# Nanobody replacements against a DUF1330 protein

The surface this nanobody covers, on a DUF1330 domain-containing protein from Pseudomonadota, consists of a helical stretch, neighbouring strands and a loop histidine. It mixes nonpolar side chains with polar and acidic ones.

Target sequence: MNNPALFVAEFEISDAEGMTPYLTQIGATLEPFGGRLVSLDHNVVSLEGDTVKGGMAVIAFDDMEKAQAWYHSAAYQAIIPIRQKAARTRAYIIDGLAQ

Starting nanobody: QVQLVESGGALVQPGGSLRLSCAASGFSIRLYIIRWYRQAPGKEREWVAAIIPFIGVKTYEDSVKGRFTISRDDARNTVYLQMNSLKPEDTAVYYCAATRLFGPVDPSDDGPPGHWGQGTQVTVSS

Every structure and binding outcome here comes from computational prediction rather than measurement. Numbering runs sequentially along each chain and follows no antibody scheme. Each trial modifies the parent, meaning the best design so far, and is compared with it. Residues belong to the nanobody unless marked as the target's.

## Trial 1: L101F

L101 in CDR3 rests against target L23. Phenylalanine here is predicted to be deleterious. The variant cannot be placed reliably on the target, so poor accommodation of the ring is only a guess.

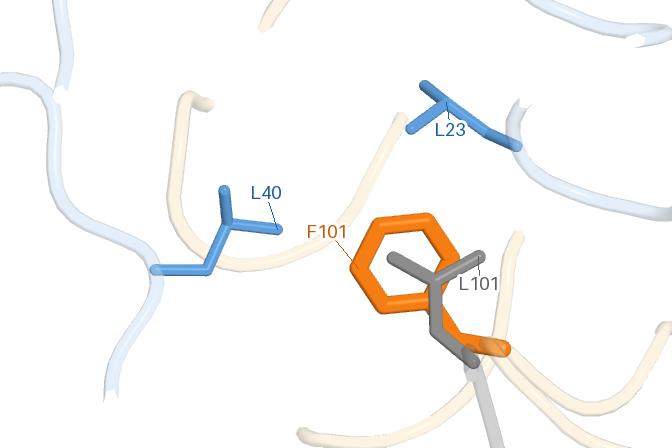
L101F near target L23 and L40, with the old side chain gray, the new one orange and target residues blue. Dashes in these pictures mark polar contacts in a single prediction; some don't hold up in repeat predictions, and the text doesn't count them.

## Trial 2: P53V/D106S

Neither P53 in CDR2 nor D106 in CDR3 keeps a consistent target contact. The pair is predicted to be beneficial and is carried forward. S106 hydrogen-bonds to the backbone of target T24, and P107 takes over from I33 against that threonine. A small, uncharged side chain may approach the helix more easily, although P53V could also contribute.

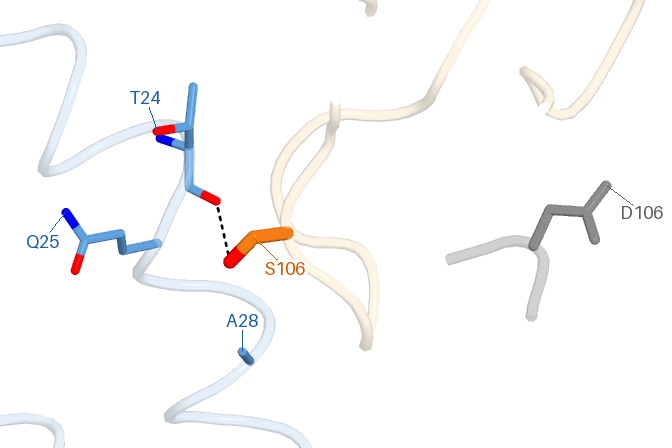
D106S near target T24, Q25 and A28, with the old binder overlaid on the new pose.

## Trial 3: F54N/G103Y/P104H

F54 in CDR2 lies against target F11, L40, D41 and H42. In CDR3, G103 shares a backbone hydrogen bond with target A28, and P104 meets target E31. The combination is predicted to be severely damaging.

The pose shifts, and Y103 and H104 only graze the helix. N54 hydrogen-bonds to the target L40 backbone, while R30 stops doing so. A new salt bridge from R35 to target E17 apparently cannot offset the losses, which no single replacement can be blamed for.

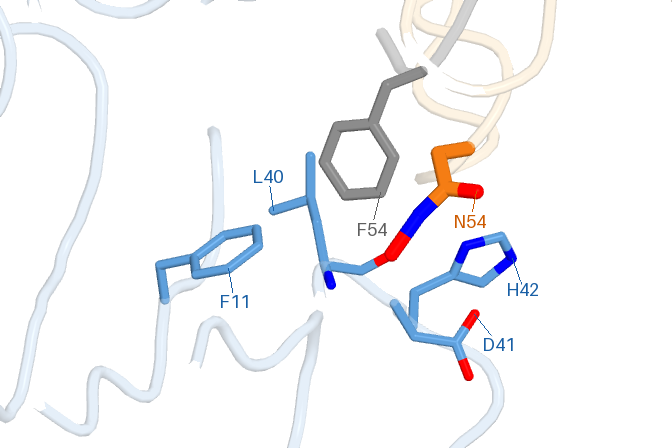
F54N with target F11, L40, D41 and H42.

## Trial 4: F54M

The ring contacting target F11, L40, D41 and H42 becomes methionine. By the model, this variant is far less likely to bind. Of those partners, M54 retains only L40, the pose moves, and R30 and L31 both release target L40. Hydrophobicity alone seems a poor substitute for a broad, rigid ring.

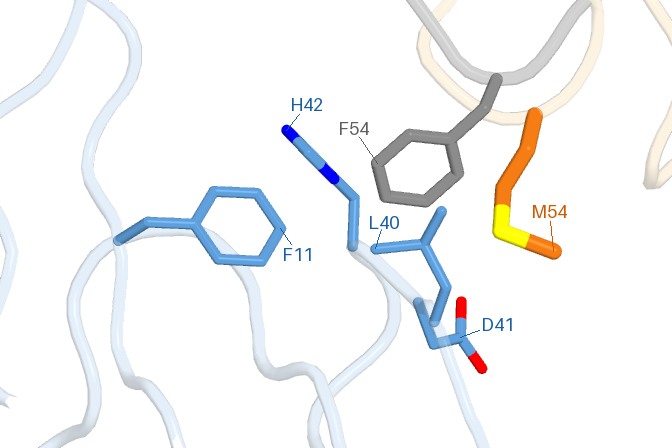
F54M with target F11, L40, D41 and H42.

## Trial 5: L31T/P107L/G114D

L31 in CDR1 touches target L40. In CDR3, P107 touches target T24, while G114 has no stable partner. Together the replacements are predicted to be advantageous, and this design becomes the parent.

T31 reaches target L37 as well as L40, although F102 leaves the latter. L107 still lies against target T24 and adds a backbone hydrogen bond to it. Removing proline frees a backbone NH and relaxes the loop, a plausible but unisolated source of the gain.

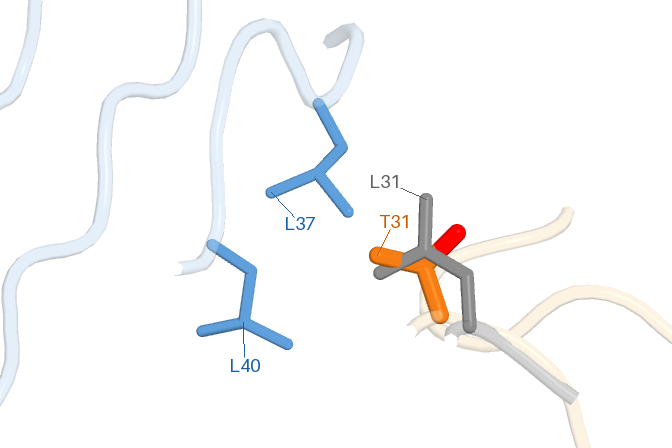
L31T beside target L37 and L40.

## Trial 6: F54T/V57Y/F102T

F54 covers target F11, L40, D41 and H42, and V57 in CDR2 meets target A16 and E17. F102 in CDR3 sits among target L23, I26, L30, L37 and I59. The set is predicted to be strongly deleterious. No dependable pose emerges, perhaps because threonines cannot fill the space of either ring.

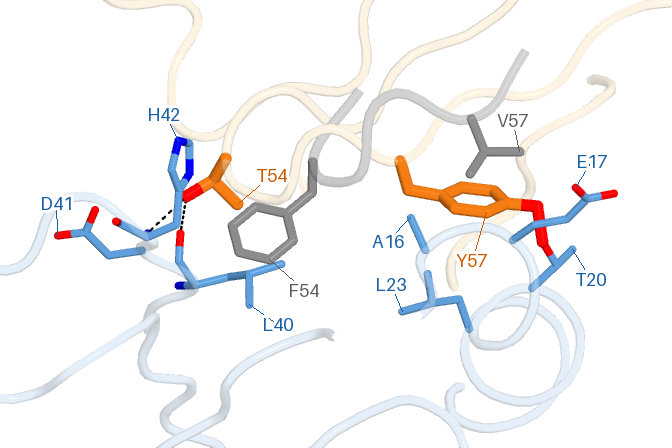
F54T/V57Y with target residues including A16, E17, L40 and H42.

## Trial 7: I33N/I55L/F102V

I33 in CDR1 brushes target T24, I55 in CDR2 contacts target A16 and L23, and F102 occupies the hydrophobic patch between helix and strands. Binding is much less likely, by the model.

N33 has no lasting contact, and L55 meets target M19, T20 and L23. V102 keeps only target L37, while P104 loses its contact and L107 its hydrogen bond. An underfilled patch is a likely cause, though the other replacements may share responsibility.

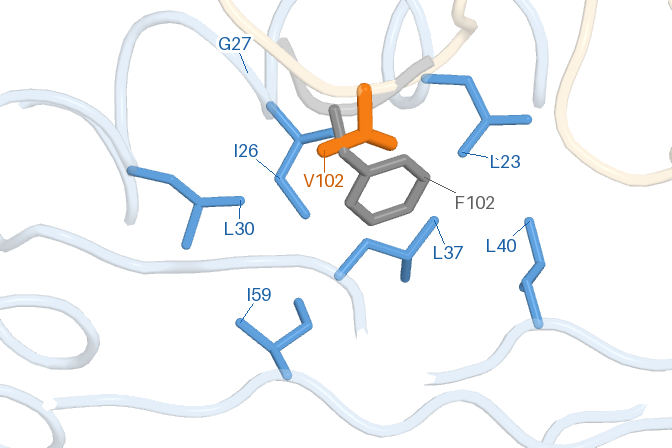
F102V with target residues including L23, I26, L30, L37 and I59.

## Trial 8: L107T/S108K

In CDR3, L107 holds target T24 through packing and a backbone hydrogen bond, while S108 skims it. The change is predicted to be neutral, and the parent stays. T107 preserves both interactions and K108 finds no regular partner, suggesting that leucine itself is not required.

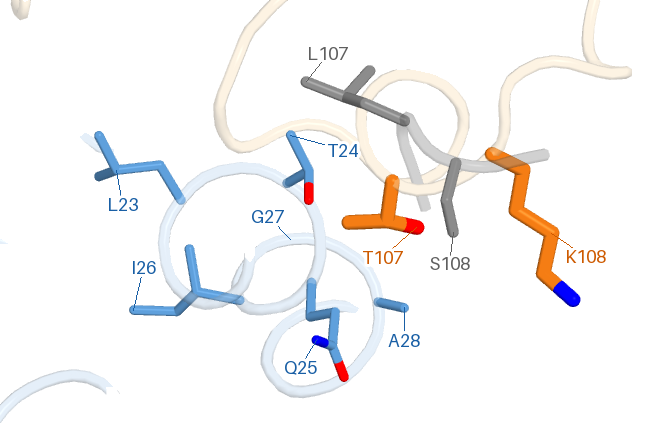
L107T/S108K along target L23 to A28.

## Trial 9: I52T/P104G/L107R

I52 in CDR2, P104 and L107 lie against target T20, E31 and T24, respectively. These replacements are predicted to be damaging. Each new residue makes only glancing contact, although I55 gains target T20. Thinner packing along the helix, perhaps with added flexibility from glycine, may explain the result.

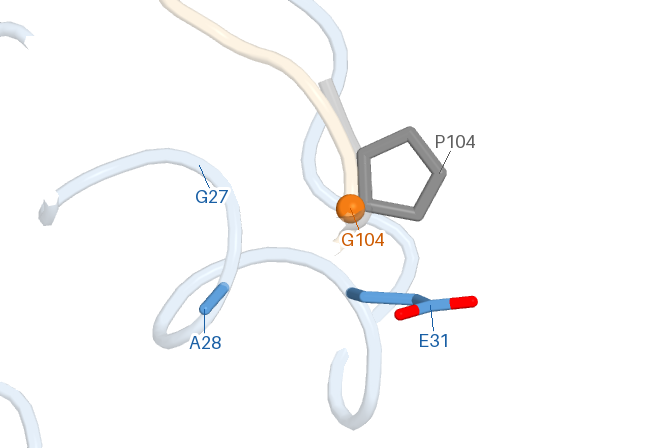
P104G near target G27, A28 and E31.

## Trial 10: V105R

V105 in CDR3 has no persistent target contact in this parent. Arginine is predicted to be tolerated, without a gain, and is not kept. It just reaches target A28, so its charge probably stays in solvent.

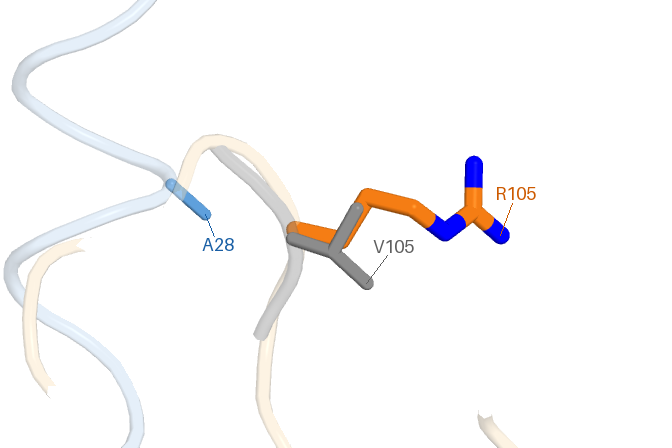
V105R near target A28.

## Trial 11: P113N

P113 in CDR3 also lacks a consistent target partner. Asparagine is predicted to be beneficial and joins the parent. N113 makes no steady contact either, so the contacts do not explain the improvement.

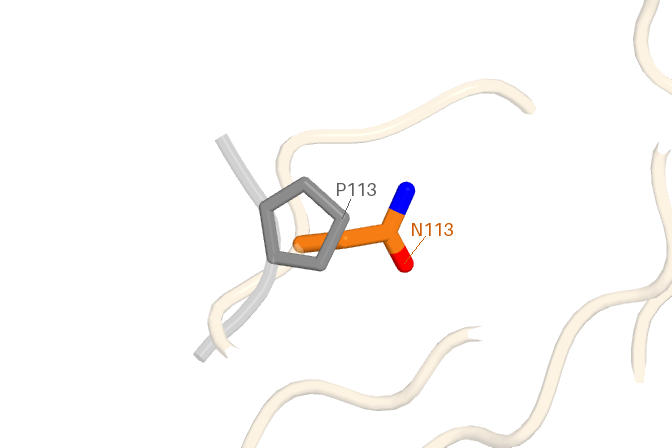
P113N, with no target residue close enough to draw.

## Trial 12: S106R

S106 now lightly touches target T24, Q25 and A28. By the model, the variant is about as likely to bind as the parent, which is retained. R106 lies against target Q25 and hydrogen-bonds to it. The cost of ordering a long side chain may cancel that gain.

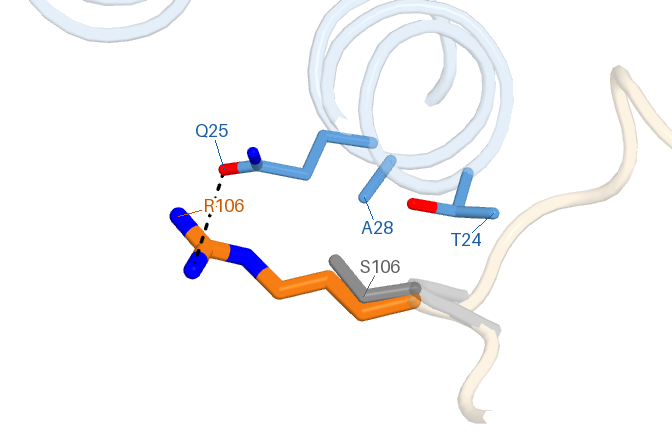
S106R with target T24, Q25 and A28.

## Trial 13: I55S/F102Y

I55 contacts target A16 and L23, and F102 fills the hydrophobic patch. This pair is predicted to be deleterious.

S55 scarcely reaches those partners. Y102 gives up target L23 and L30 while gaining L40, and the backbone hydrogen bonds of G103 and L107 disappear. New contacts elsewhere, including D74 with target H42, seem insufficient. Hydroxyl groups may suit these nonpolar sites poorly, but the two effects are not separated.

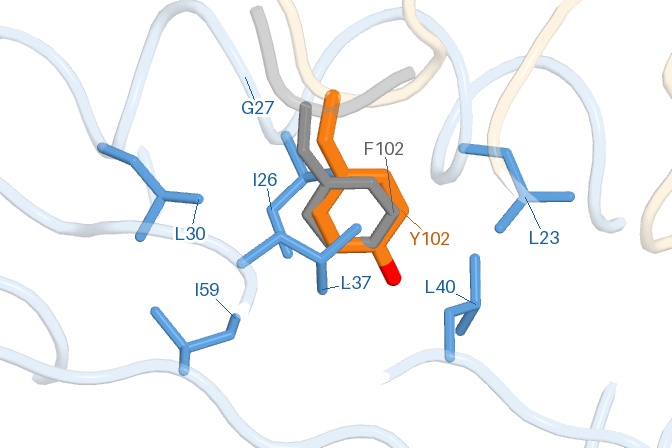
F102Y with target residues including L23, I26, L37, L40 and I59.

## Trial 14: R30Y/I52T/L101W

R30 in CDR1 hydrogen-bonds to the target L40 backbone and forms a salt bridge with target D41. I52 meets target T20, and L101 target L23. The model rates this variant far less likely to bind. It yields no trustworthy pose, and lost charge pairing, reduced packing and crowding by tryptophan are all possible causes.

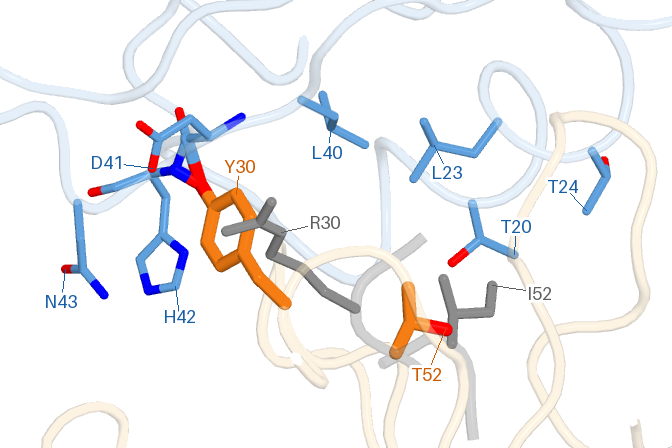
R30Y/I52T with target residues including T20, L40 and D41.

## Trial 15: P104L/S106R

P104 rests on target E31, and S106 skirts target T24, Q25 and A28. The result is predicted to be damaging. L104 keeps target E31 and R106 contacts target Q25, but G103 loses its hydrogen bond to target A28. Since S106R alone appears neutral, P104L is the likelier cause, perhaps because proline shapes the loop for that bond.

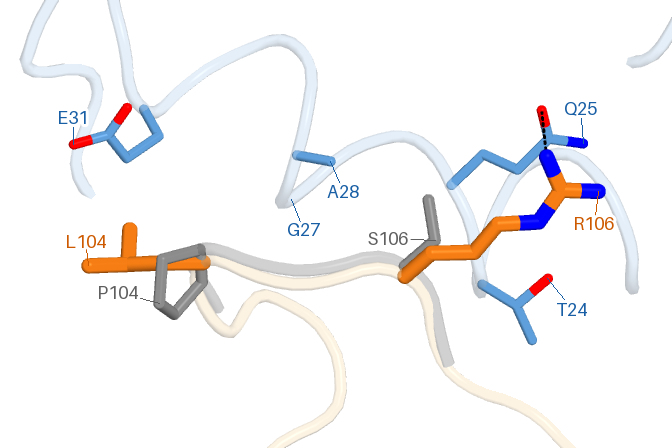
P104L/S106R with target T24, Q25, G27, A28 and E31.

## Trial 16: F54M

In the current parent, F54 still spans target F11, L40, D41 and H42. Methionine is again predicted to be deleterious, though less severely than in trial 4. M54 touches target L23, L40 and H42 but misses F11 and D41, and R30 again loses its hydrogen bond to target L40. The ring may also help to seat CDR1.

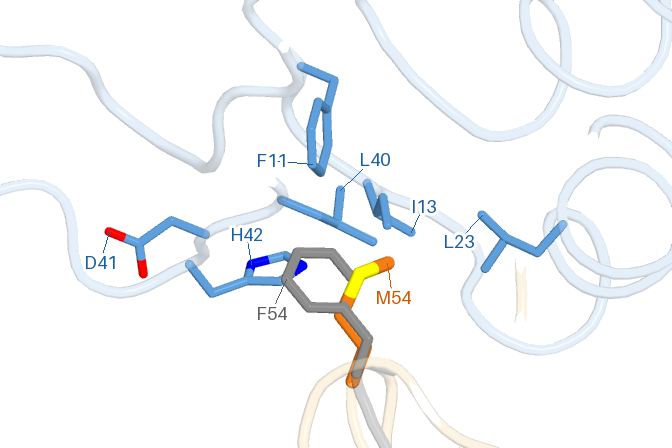
F54M with target F11, I13, L23, L40, D41 and H42.

## The design with L31T/P53V/D106S/P107L/P113N/G114D

The best design comes from trial 11 and includes the replacements of trials 2 and 5. By the model, it is far more likely to bind than the starting nanobody, and its interface is predicted with confidence.

Final nanobody: QVQLVESGGALVQPGGSLRLSCAASGFSIRTYIIRWYRQAPGKEREWVAAIIVFIGVKTYEDSVKGRFTISRDDARNTVYLQMNSLKPEDTAVYYCAATRLFGPVSLSDDGPNDHWGQGTQVTVSS

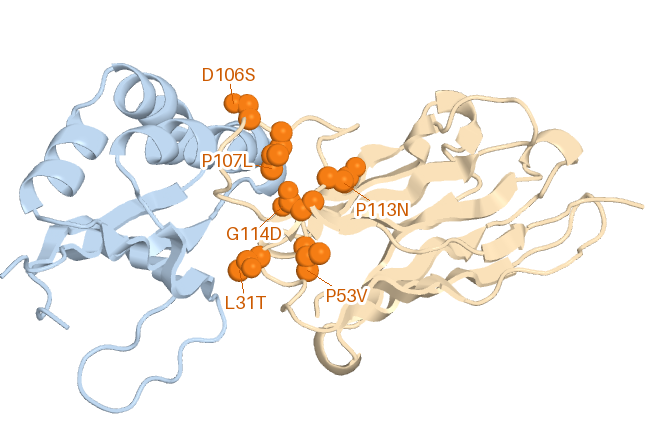
The final complex, with the target pale blue, the binder pale orange and side chains that differ from the start as orange spheres.

## What the target wants from a binder

The predictions favor two phenylalanine anchors: F54 against target F11, L40, D41 and H42, and F102 in the patch between helix and strands. The evidence is firmer for F54, since F102 is never replaced alone.

Around them, the favored design pairs a positive R30 with target D41 and sets a compact T31 on target L37 and L40. Aliphatic I52, I55, V57 and L101 cover the helical surface. CDR3 adds backbone hydrogen bonds from G103 to target A28 and from position 107 to target T24, with proline preferred at 104 and either leucine or threonine at 107.

The model disfavors methionine at 54 and phenylalanine at 101. It also disfavors combinations that shrink F102, make the nonpolar contacts polar or disturb those backbone bonds. Positive side chains at 105, 106 and 108 are predicted to be tolerated but bring no clear gain.